Side-chain variants of an antibody Fv against a DUF4177 domain-containing protein

The surface covered by this antibody Fv spans several β-strands, a helical stretch and neighbouring loops of its target, a DUF4177 domain-containing protein from Cystobacterineae. All structures and binding outcomes described here come from computation, not measurement.

Target sequence: MAPRRFEYRLVQSQEGRVTFVNGHWAGRVPIEEASRSTKPFESCLSVVDWLQTEGQQGWELVSATVEAAGGQNLTRLYLKRELG

Starting design: VH: EVQLVQSGAEVKKPGSSVKVSCKASGYTFSIYAISWVRQAPGQGLEWMGVIVTFLGIINYAQKFQGRVTITADESTSTAYMELSSLRSEDTAVYYCARVPVSPDEEDTYWGQGTLVTVSS VL: NFMLTQPHSVSESPGKTVTISCTRSSGSVEKFGVQWYQQRPGSAPTTVIYENNKRSSGVPDRFSGSIDSSSNSASLTISGLKTEDEADYYCQSSDYLLWTAVFGGGTKLTVL

Structure prediction before any mutation:
């Protein structure tokens, strides 16, 4: 039986919002605009909303880890999708 | 053009602290990481830590945890690295470097370096 | 934590090609990416390659970077070697957000 094959995606969330996907800014406004806002993550989807959207595209959450950085908790989400 | 200009050389006594500044220009300061890297005489590059201000991220290499403090002032586009409880082995050139937060973006830019000499 | 291992020194004649290796001890070198820096004596480092194989602005196309996933290593290749290429070369890797970074020990390139 041929092995099942997967692609993987690393996702970062901050304050319950998805900020980076594979190192790319995920907010709906450009990163420079977000950086000038008092609410820089407002244009980012919530983790739950983001997972619902990506789940429709075949992405499955594999694991989540939490790391403290600069007095904030950062959550990394590891997702996989099966290759056809 | 991206420029990182660091404060001048310092001579310090063991047990004291040093604070090196890194003034950035030519880009949007808050959305790029500033890393601090040192190089002892005749030695290689050693990463000390990083700050990304709009993300609220500050992280340190384990070797320096508890002795290093990295800060930034967005209004002046200046990053700072303070190293406390100095020892003779902390004698090094200290560099700041601007690194992108995205892997597809432009390369790293380096400051000119700041020599810190720790001697009695 | 992981380590990046480079040869201590390499040498080659002008006009020839040299390859400097950088082996990552754990975690995929391809996934986390590799940068290469050139440092001449008395000067700050400058970037020659970022994200495995992209040349920094102003870097000649005789500098190239590559990844070998089977050995979990990156390579910096310099063709048409010139005397001004004599320098220390460092590889560096980290995750996408550069929260932690590791440098290789450095490779002294001598052009004879």
């Amino acid at each position: 039986m041929a092995p099942r094959r997967f692609e993987y995606r690393l996702v970062q969330s901050q304050e319950g919002r998805v900020t980076f996907v594979n190192g790319h800014w995920a907010g709906r406004v450009p990163i420079e605009e977000a950086s000038r806002s008092t609410k820089p993550f407002e244009s980012c989807l919530s983790v739950v909303d983001w997972l619902q959207t990506e789940g429709q595209q075949g992405w499955e959450l594999v694991s989540a880890t939490v790391e403290a950085a600069g007095g904030q908790n950062l959550t990394r989400l590891y997702l996989k999708r099966e290759l056809g | 053009e991206v420029q990182l200009v660091q404060s001048g050389a310092e001579v310090k006594k063991p047990g004291s602290s040093v604070k090196v500044s890194c003034k950035a220009s030519g880009y949007t300061f808050s959305i790029y990481a500033i890393s601090w890297v040192r190089q002892a005489p005749g030695q290689g590059l050693e990463w000390m830590g990083v700050i990304v201000t709009f993300l609220g991220i500050i992280n340190y290499a384990q070797k320096f945890q508890g002795r290093v403090t990295i800060t930034a002032d967005e209004s002046t586009s200046t990053a700072y690295m303070e190293l406390s409880s100095l020892r003779s082995e902390d004698t090094a050139v200290y560099y700041c470097a601007r690194v992108p937060v995205s892997p597809d973006e432009e390369d790293t830019y380096w400051g000119q370096g700041t020599l810190v000499t720790v001697s009695s | 934590n992981f380590m990046l291992t480079q040869p201590h020194s390499v040498s080659e004649s002008p006009g020839k090609t040299v390859t400097i290796s950088c082996t990552r001890s754990s975690g995929s070198v391809e996934k986390f990416g590799v940068q290469w820096y050139q440092q001449r004596p008395g000067s700050a480092p400058t970037t020659v390659i970022y994200e495995n194989n992209k040349r920094s602005s102003g870097v000649p196309d005789r500098f190239s970077g590559s990844i070998d996933s089977s050995s979990n290593s990156a390579s910096l290749t310099i063709s048409g070697l010139k005397t001004e290429d004599e320098a220390d070369y460092y590889c560096q890797s980290s995750d996408y957000l550069l929260w932690t970074a590791v440098f290789g020990g450095g490779t002294k390139l001598t052009v004879l």

Residues are numbered sequentially along each chain, not by an antibody scheme. Binder residues are marked VH or VL, and all others belong to the target. Each design is built on the running best, initially the starting design, and compared with it.

1. VL K31L scores above the starting design. The lysine, in CDR-L1, has no stable partner on the target, whereas leucine rests against the strand residue Leu10. A nonpolar side chain probably suits this neighbour better than a flexible, charged one. Although VH Asp104 stops packing against His24, the substitution is carried forward.

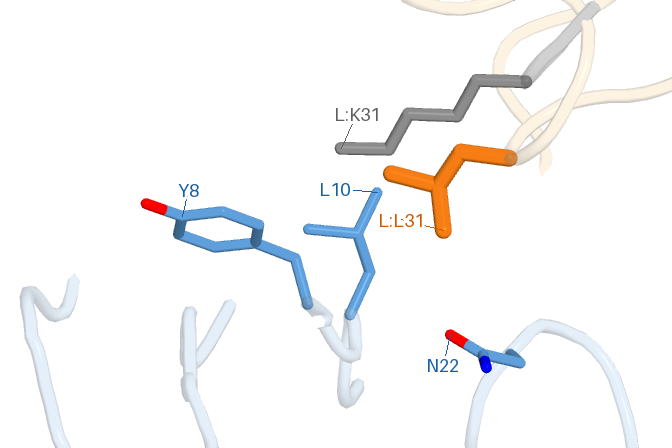
VL K31L beside target Tyr8, Leu10 and Asn22, with the old side chain gray, the new one orange and target residues blue, as in every close-up. These views use one predicted model apiece and draw its polar contacts as dashes; the text counts only contacts that most of the models share.

2. VH F54I leaves predicted binding about the same. In CDR-H2, the phenylalanine lies against Trp25, Pro40 and the helix residues Ile31, Ala34 and Ser35. Isoleucine gives up Trp25 and Ala34 but keeps the rest, suggesting that a smaller hydrophobic group can do much of the ring's work. The running best retains phenylalanine.

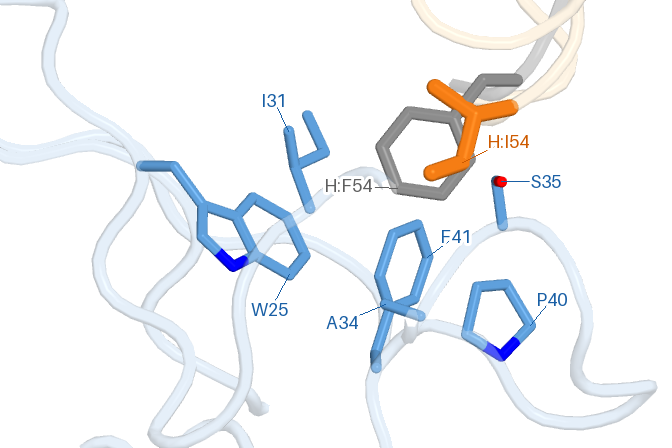
VH F54I with target Trp25, Ile31, Ala34, Ser35, Pro40 and Phe41.

3. VL L97D is computed to be unfavorable. This CDR-L3 leucine packs against Leu10 and Arg76, while aspartate only grazes Arg76. An acid might be expected to pair with the arginine, but no salt bridge appears, and the lost nonpolar packing is the likely cost. Leucine stays.

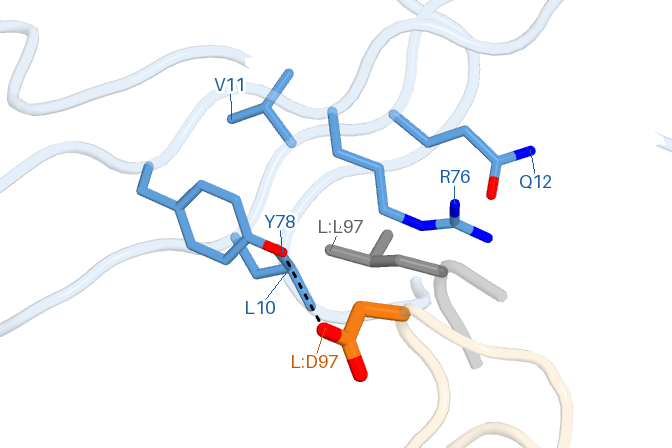
VL L97D with target Leu10, Val11, Gln12, Arg76 and Tyr78.

4. VH T28Q with VH G56F scores about level with the running best. In CDR-H1, glutamine replaces threonine's marginal contact with Ser35 by hydrogen bonds to Ser35 and Arg36. In CDR-H2, glycine only brushes Ala69, Gly70 and Gln72, whereas phenylalanine settles against Pro40, Phe41 and Gln72. The contacts do not explain why this fuller interface brings no gain, and neither substitution is kept.

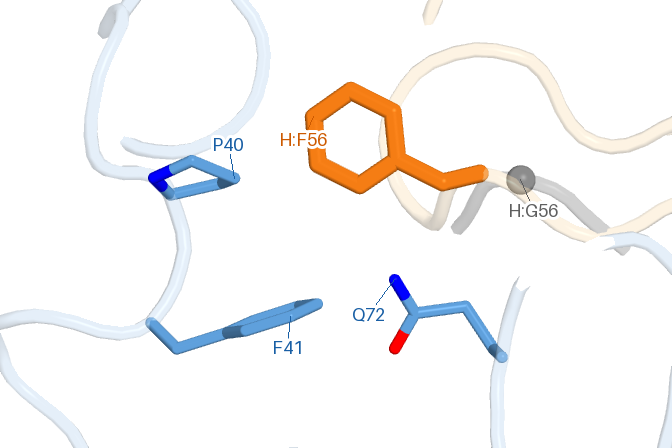
VH G56F with target Pro40, Phe41 and Gln72.

5. The design combining VH G56Y and VH V101N is, by the model, about as likely to bind as the running best. Tyrosine skims the glycine's neighbours, along with Glu15 and Pro40, without packing firmly. In CDR-H3, valine's packing against Phe20 gives way to asparagine's faint contacts with Phe20, Gly23 and Ile31, and VH Asp104 loses a hydrogen bond to His24. Both positions may be tolerant, or the effects may cancel. The pair is set aside.

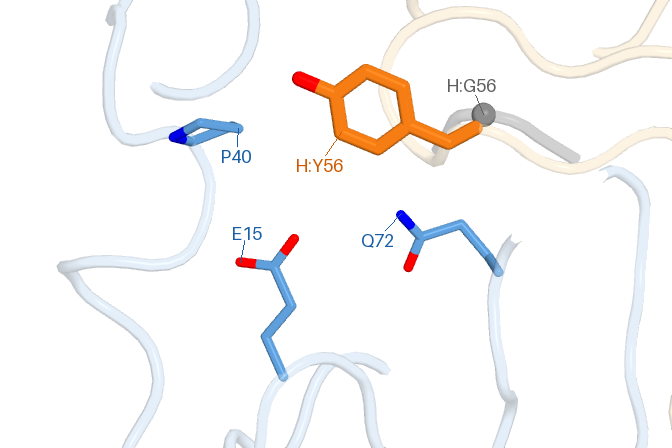
VH G56Y with target Glu15, Pro40 and Gln72.

6. With VL L98E and VL W99V, predicted binding is weaker. In CDR-L3, the leucine lies against Glu67 and Arg76, and the tryptophan hydrogen-bonds to Gln12 while packing against Phe20. Glutamate hardly reaches Arg76 and may be repelled by Glu67, and the much smaller valine makes no lasting contact. The backbone hydrogen bond between VH Ile58 and Gly70 also disappears. Either substitution could be responsible, and both are dropped.

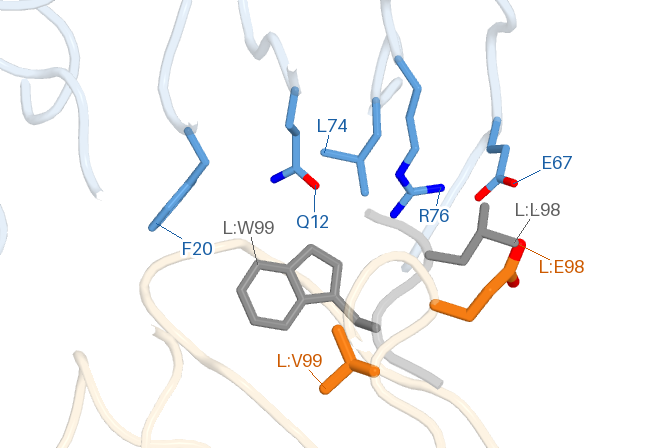
VL L98E and VL W99V with target Gln12, Phe20, Glu67, Leu74 and Arg76.

7. VH T28Y with VH I58P scores far below the running best. Beforehand, the threonine is in light contact with Ser35, and the CDR-H2 isoleucine forms a backbone-to-backbone hydrogen bond with Gly70. The variant cannot be placed reliably on the target, so its contacts are unknown. Proline lacks an amide hydrogen and restricts the backbone, which could disrupt the pairing with Gly70, but the bulky tyrosine may also contribute. Neither is retained.

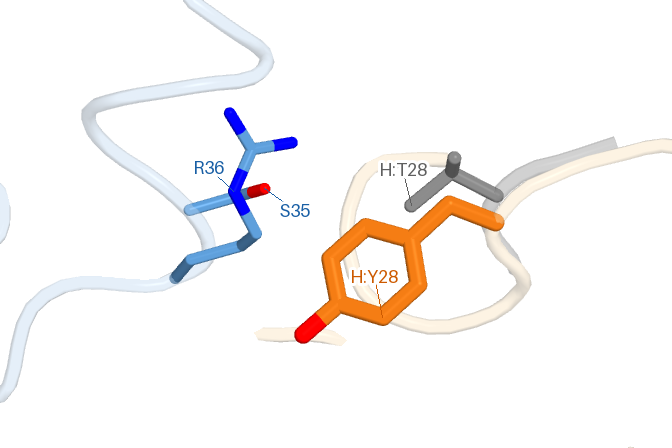
VH T28Y with target Ser35 and Arg36, the variant superimposed on the earlier design's pose.

8. VH L55G and VH I57A together are computed to be strongly unfavorable. In the running best, this CDR-H2 leucine packs against Phe20 and Phe41 and makes a backbone hydrogen bond to Gln14, while the isoleucine covers Leu74. No dependable pose emerges once both are shortened. Loss of hydrophobic bulk is a plausible cause, though this design cannot apportion it between the positions. The running best stands.

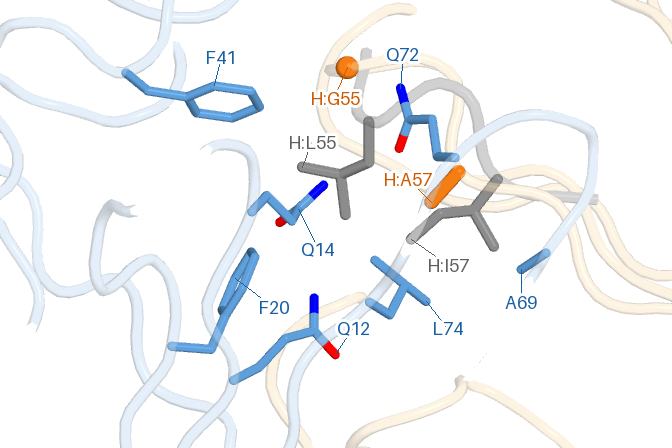
VH L55G and VH I57A with target Gln12, Gln14, Phe20, Phe41, Ala69, Gln72 and Leu74.

9. VH L55S makes predicted binding much weaker. The model again finds no trustworthy placement, this time after a single substitution. Serine could in principle keep the backbone hydrogen bond to Gln14, so the likelier loss is the leucine side chain against Phe20 and Phe41, aromatic rings that a small polar group would cover poorly. Leucine is kept.

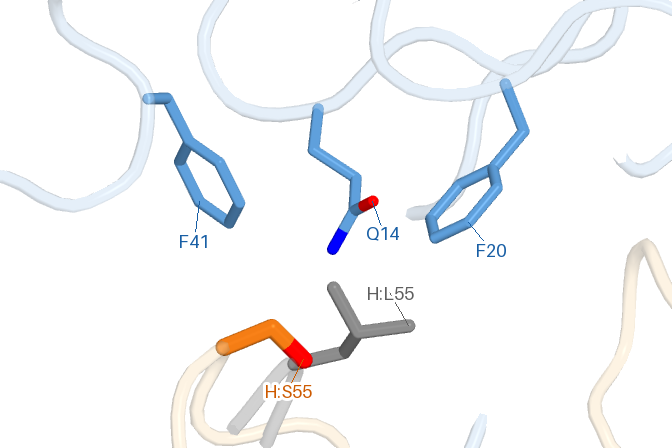
VH L55S with target Gln14, Phe20 and Phe41.

10. VH D104H is computed to be roughly neutral. The CDR-H3 aspartate hydrogen-bonds to the loop residue His24, and histidine packs against it instead. Elsewhere, VL Tyr96 gains contact with Leu10. One way of engaging His24 seems about as useful as the other, and the running best is unchanged.

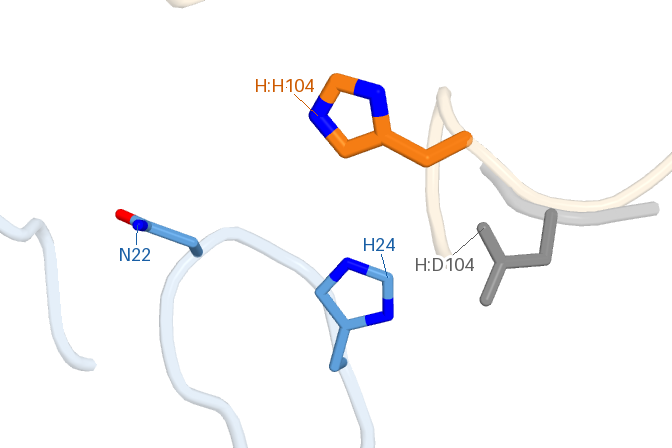
VH D104H with target Asn22 and His24, the old binder superimposed on the new pose.

11. VH I31L scores on a par with the running best. The CDR-H1 isoleucine leans on the target's Ile31 and Glu32, and leucine extends this to Ser35. Hydrogen bonds also appear from VH Ser30 to the Ser35 backbone and from the VH Gly56 backbone to Gln72. A similar result is reasonable for side chains of like size and chemistry, although it is unclear why the added contacts do not help. The substitution is not adopted.

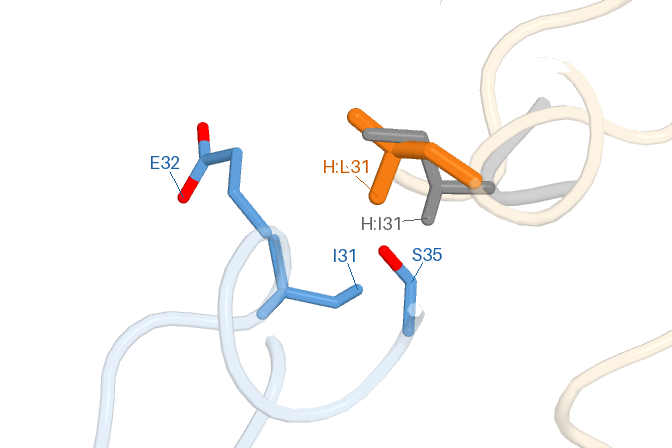
VH I31L with target Ile31, Glu32 and Ser35.

12. With VH E105Q and VL Y96F, the design is more likely to bind, by the model. Neither original residue holds a steady contact in the running best. The glutamine, in CDR-H3, just reaches target Ile31, and the phenylalanine, in CDR-L3, lies against Leu10, Asn22 and Gly23, as tyrosine does in the starting design. VH Ser102 gains a hydrogen bond to the Trp25 backbone and VL Leu31 meets Asn22, while VH Pro103 leaves Gly23 and VH Asp104 loses its bond to His24. Removing a charge and a hydroxyl may let the loops seat better, but the effects cannot be separated. Both substitutions are carried forward.

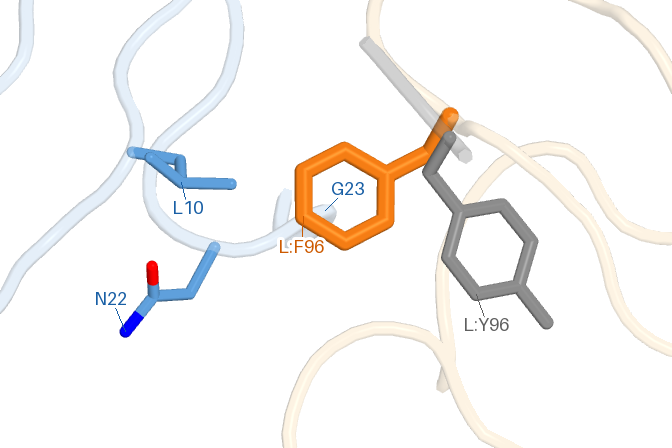
VL Y96F with target Leu10, Asn22 and Gly23.

13. VL F96L scores below the new running best. In place of the ring's packing against Leu10, Asn22 and Gly23, leucine makes only glancing contact with Gln12 and Gly23. The bond from VH Ser102 to the Trp25 backbone is lost, as is the contact of VL Leu31 with Leu10. Hydrophobicity alone appears insufficient here, perhaps because a flat ring fits better over the loop at Gly23. Phenylalanine remains.

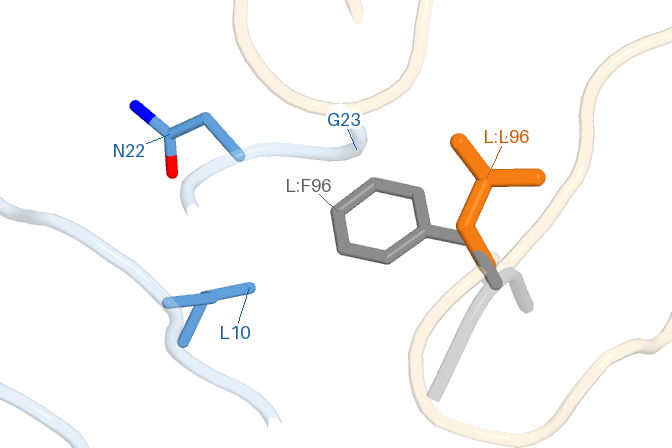
VL F96L with target Leu10, Asn22 and Gly23.

14. Combining VH F54G with VH L55I makes the design far less likely to bind, by the model. The phenylalanine ordinarily covers Trp25, Ile31 and Ser35, and the leucine engages Gln14, Phe20 and Phe41. The variant's pose is too uncertain to assign new contacts. Glycine removes the bulk that isoleucine preserves in design 2, and a β-branched residue at VH 55 may fit the aromatic rings poorly. Either could account for the result, and neither is kept.

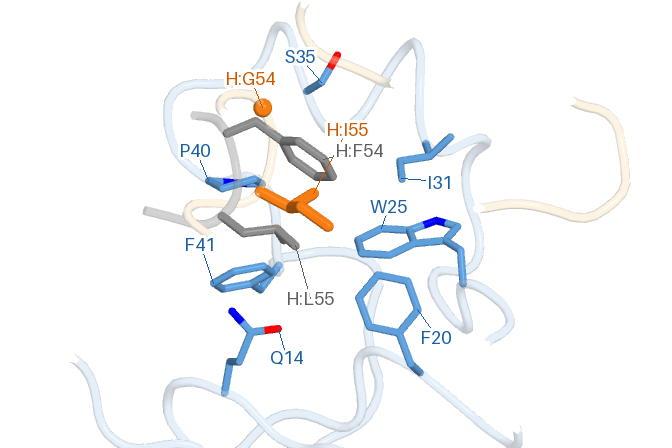
VH F54G and VH L55I with target Gln14, Phe20, Trp25, Ile31, Ser35, Pro40 and Phe41.

15. For VH I31A with VH S102T, predicted binding is much stronger. Alanine keeps the isoleucine's contact with Glu32 but releases Ser35, which VH Ser30 now packs against and hydrogen-bonds to, while VH Thr28 meets Arg36. In CDR-H3, threonine preserves serine's hydrogen bond to the Trp25 backbone and adds packing against Trp25 and target Ile31. The smaller alanine may let CDR-H1 approach the helix, and threonine's extra methyl group may fill a gap, but neither is tested alone. Both are carried forward.

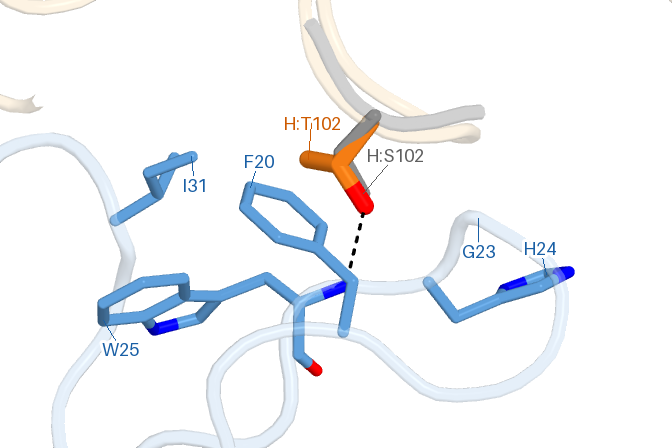
VH S102T with target Phe20, Gly23, His24, Trp25 and Ile31.

Design 15 is the best overall. It carries VH I31A, S102T and E105Q with VL K31L and Y96F, scores far above the starting design, and has a confidently predicted interface.

Final design: VH: EVQLVQSGAEVKKPGSSVKVSCKASGYTFSAYAISWVRQAPGQGLEWMGVIVTFLGIINYAQKFQGRVTITADESTSTAYMELSSLRSEDTAVYYCARVPVTPDQEDTYWGQGTLVTVSS VL: NFMLTQPHSVSESPGKTVTISCTRSSGSVELFGVQWYQQRPGSAPTTVIYENNKRSSGVPDRFSGSIDSSSNSASLTISGLKTEDEADYYCQSSDFLLWTAVFGGGTKLTVL

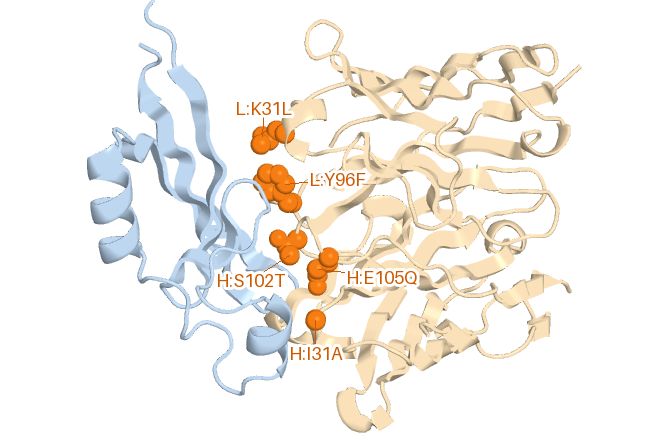
The whole final complex, with the target pale blue, the binder pale orange and the side chains that differ from the start as orange spheres.

Against this target, the predictions favor close nonpolar packing supported by hydrogen bonds involving the backbone. In CDR-H2, they favor leucine at VH 55 against Phe20 and Phe41, a sizeable hydrophobe such as phenylalanine or isoleucine at VH 54, and probably an undisturbed backbone at VH 58 to pair with Gly70. Around Leu10, they favor leucines at VL 31 and VL 97 and an aromatic ring at VL 96. On the evidence of paired substitutions only, they also favor retaining VL Leu98 and VL Trp99, with glutamine at VH 105, alanine at VH 31 beside the helix, and threonine at VH 102 against Trp25.

Extra contacts from VH 28 and VH 56, or histidine at VH 104, bring no predicted advantage. The changes to avoid, by the model, are a small polar residue at VH 55, loss of the ring at VL 96 and aspartate at VL 97, and, less certainly, glycine at VH 54, proline at VH 58 and glutamate at VL 98.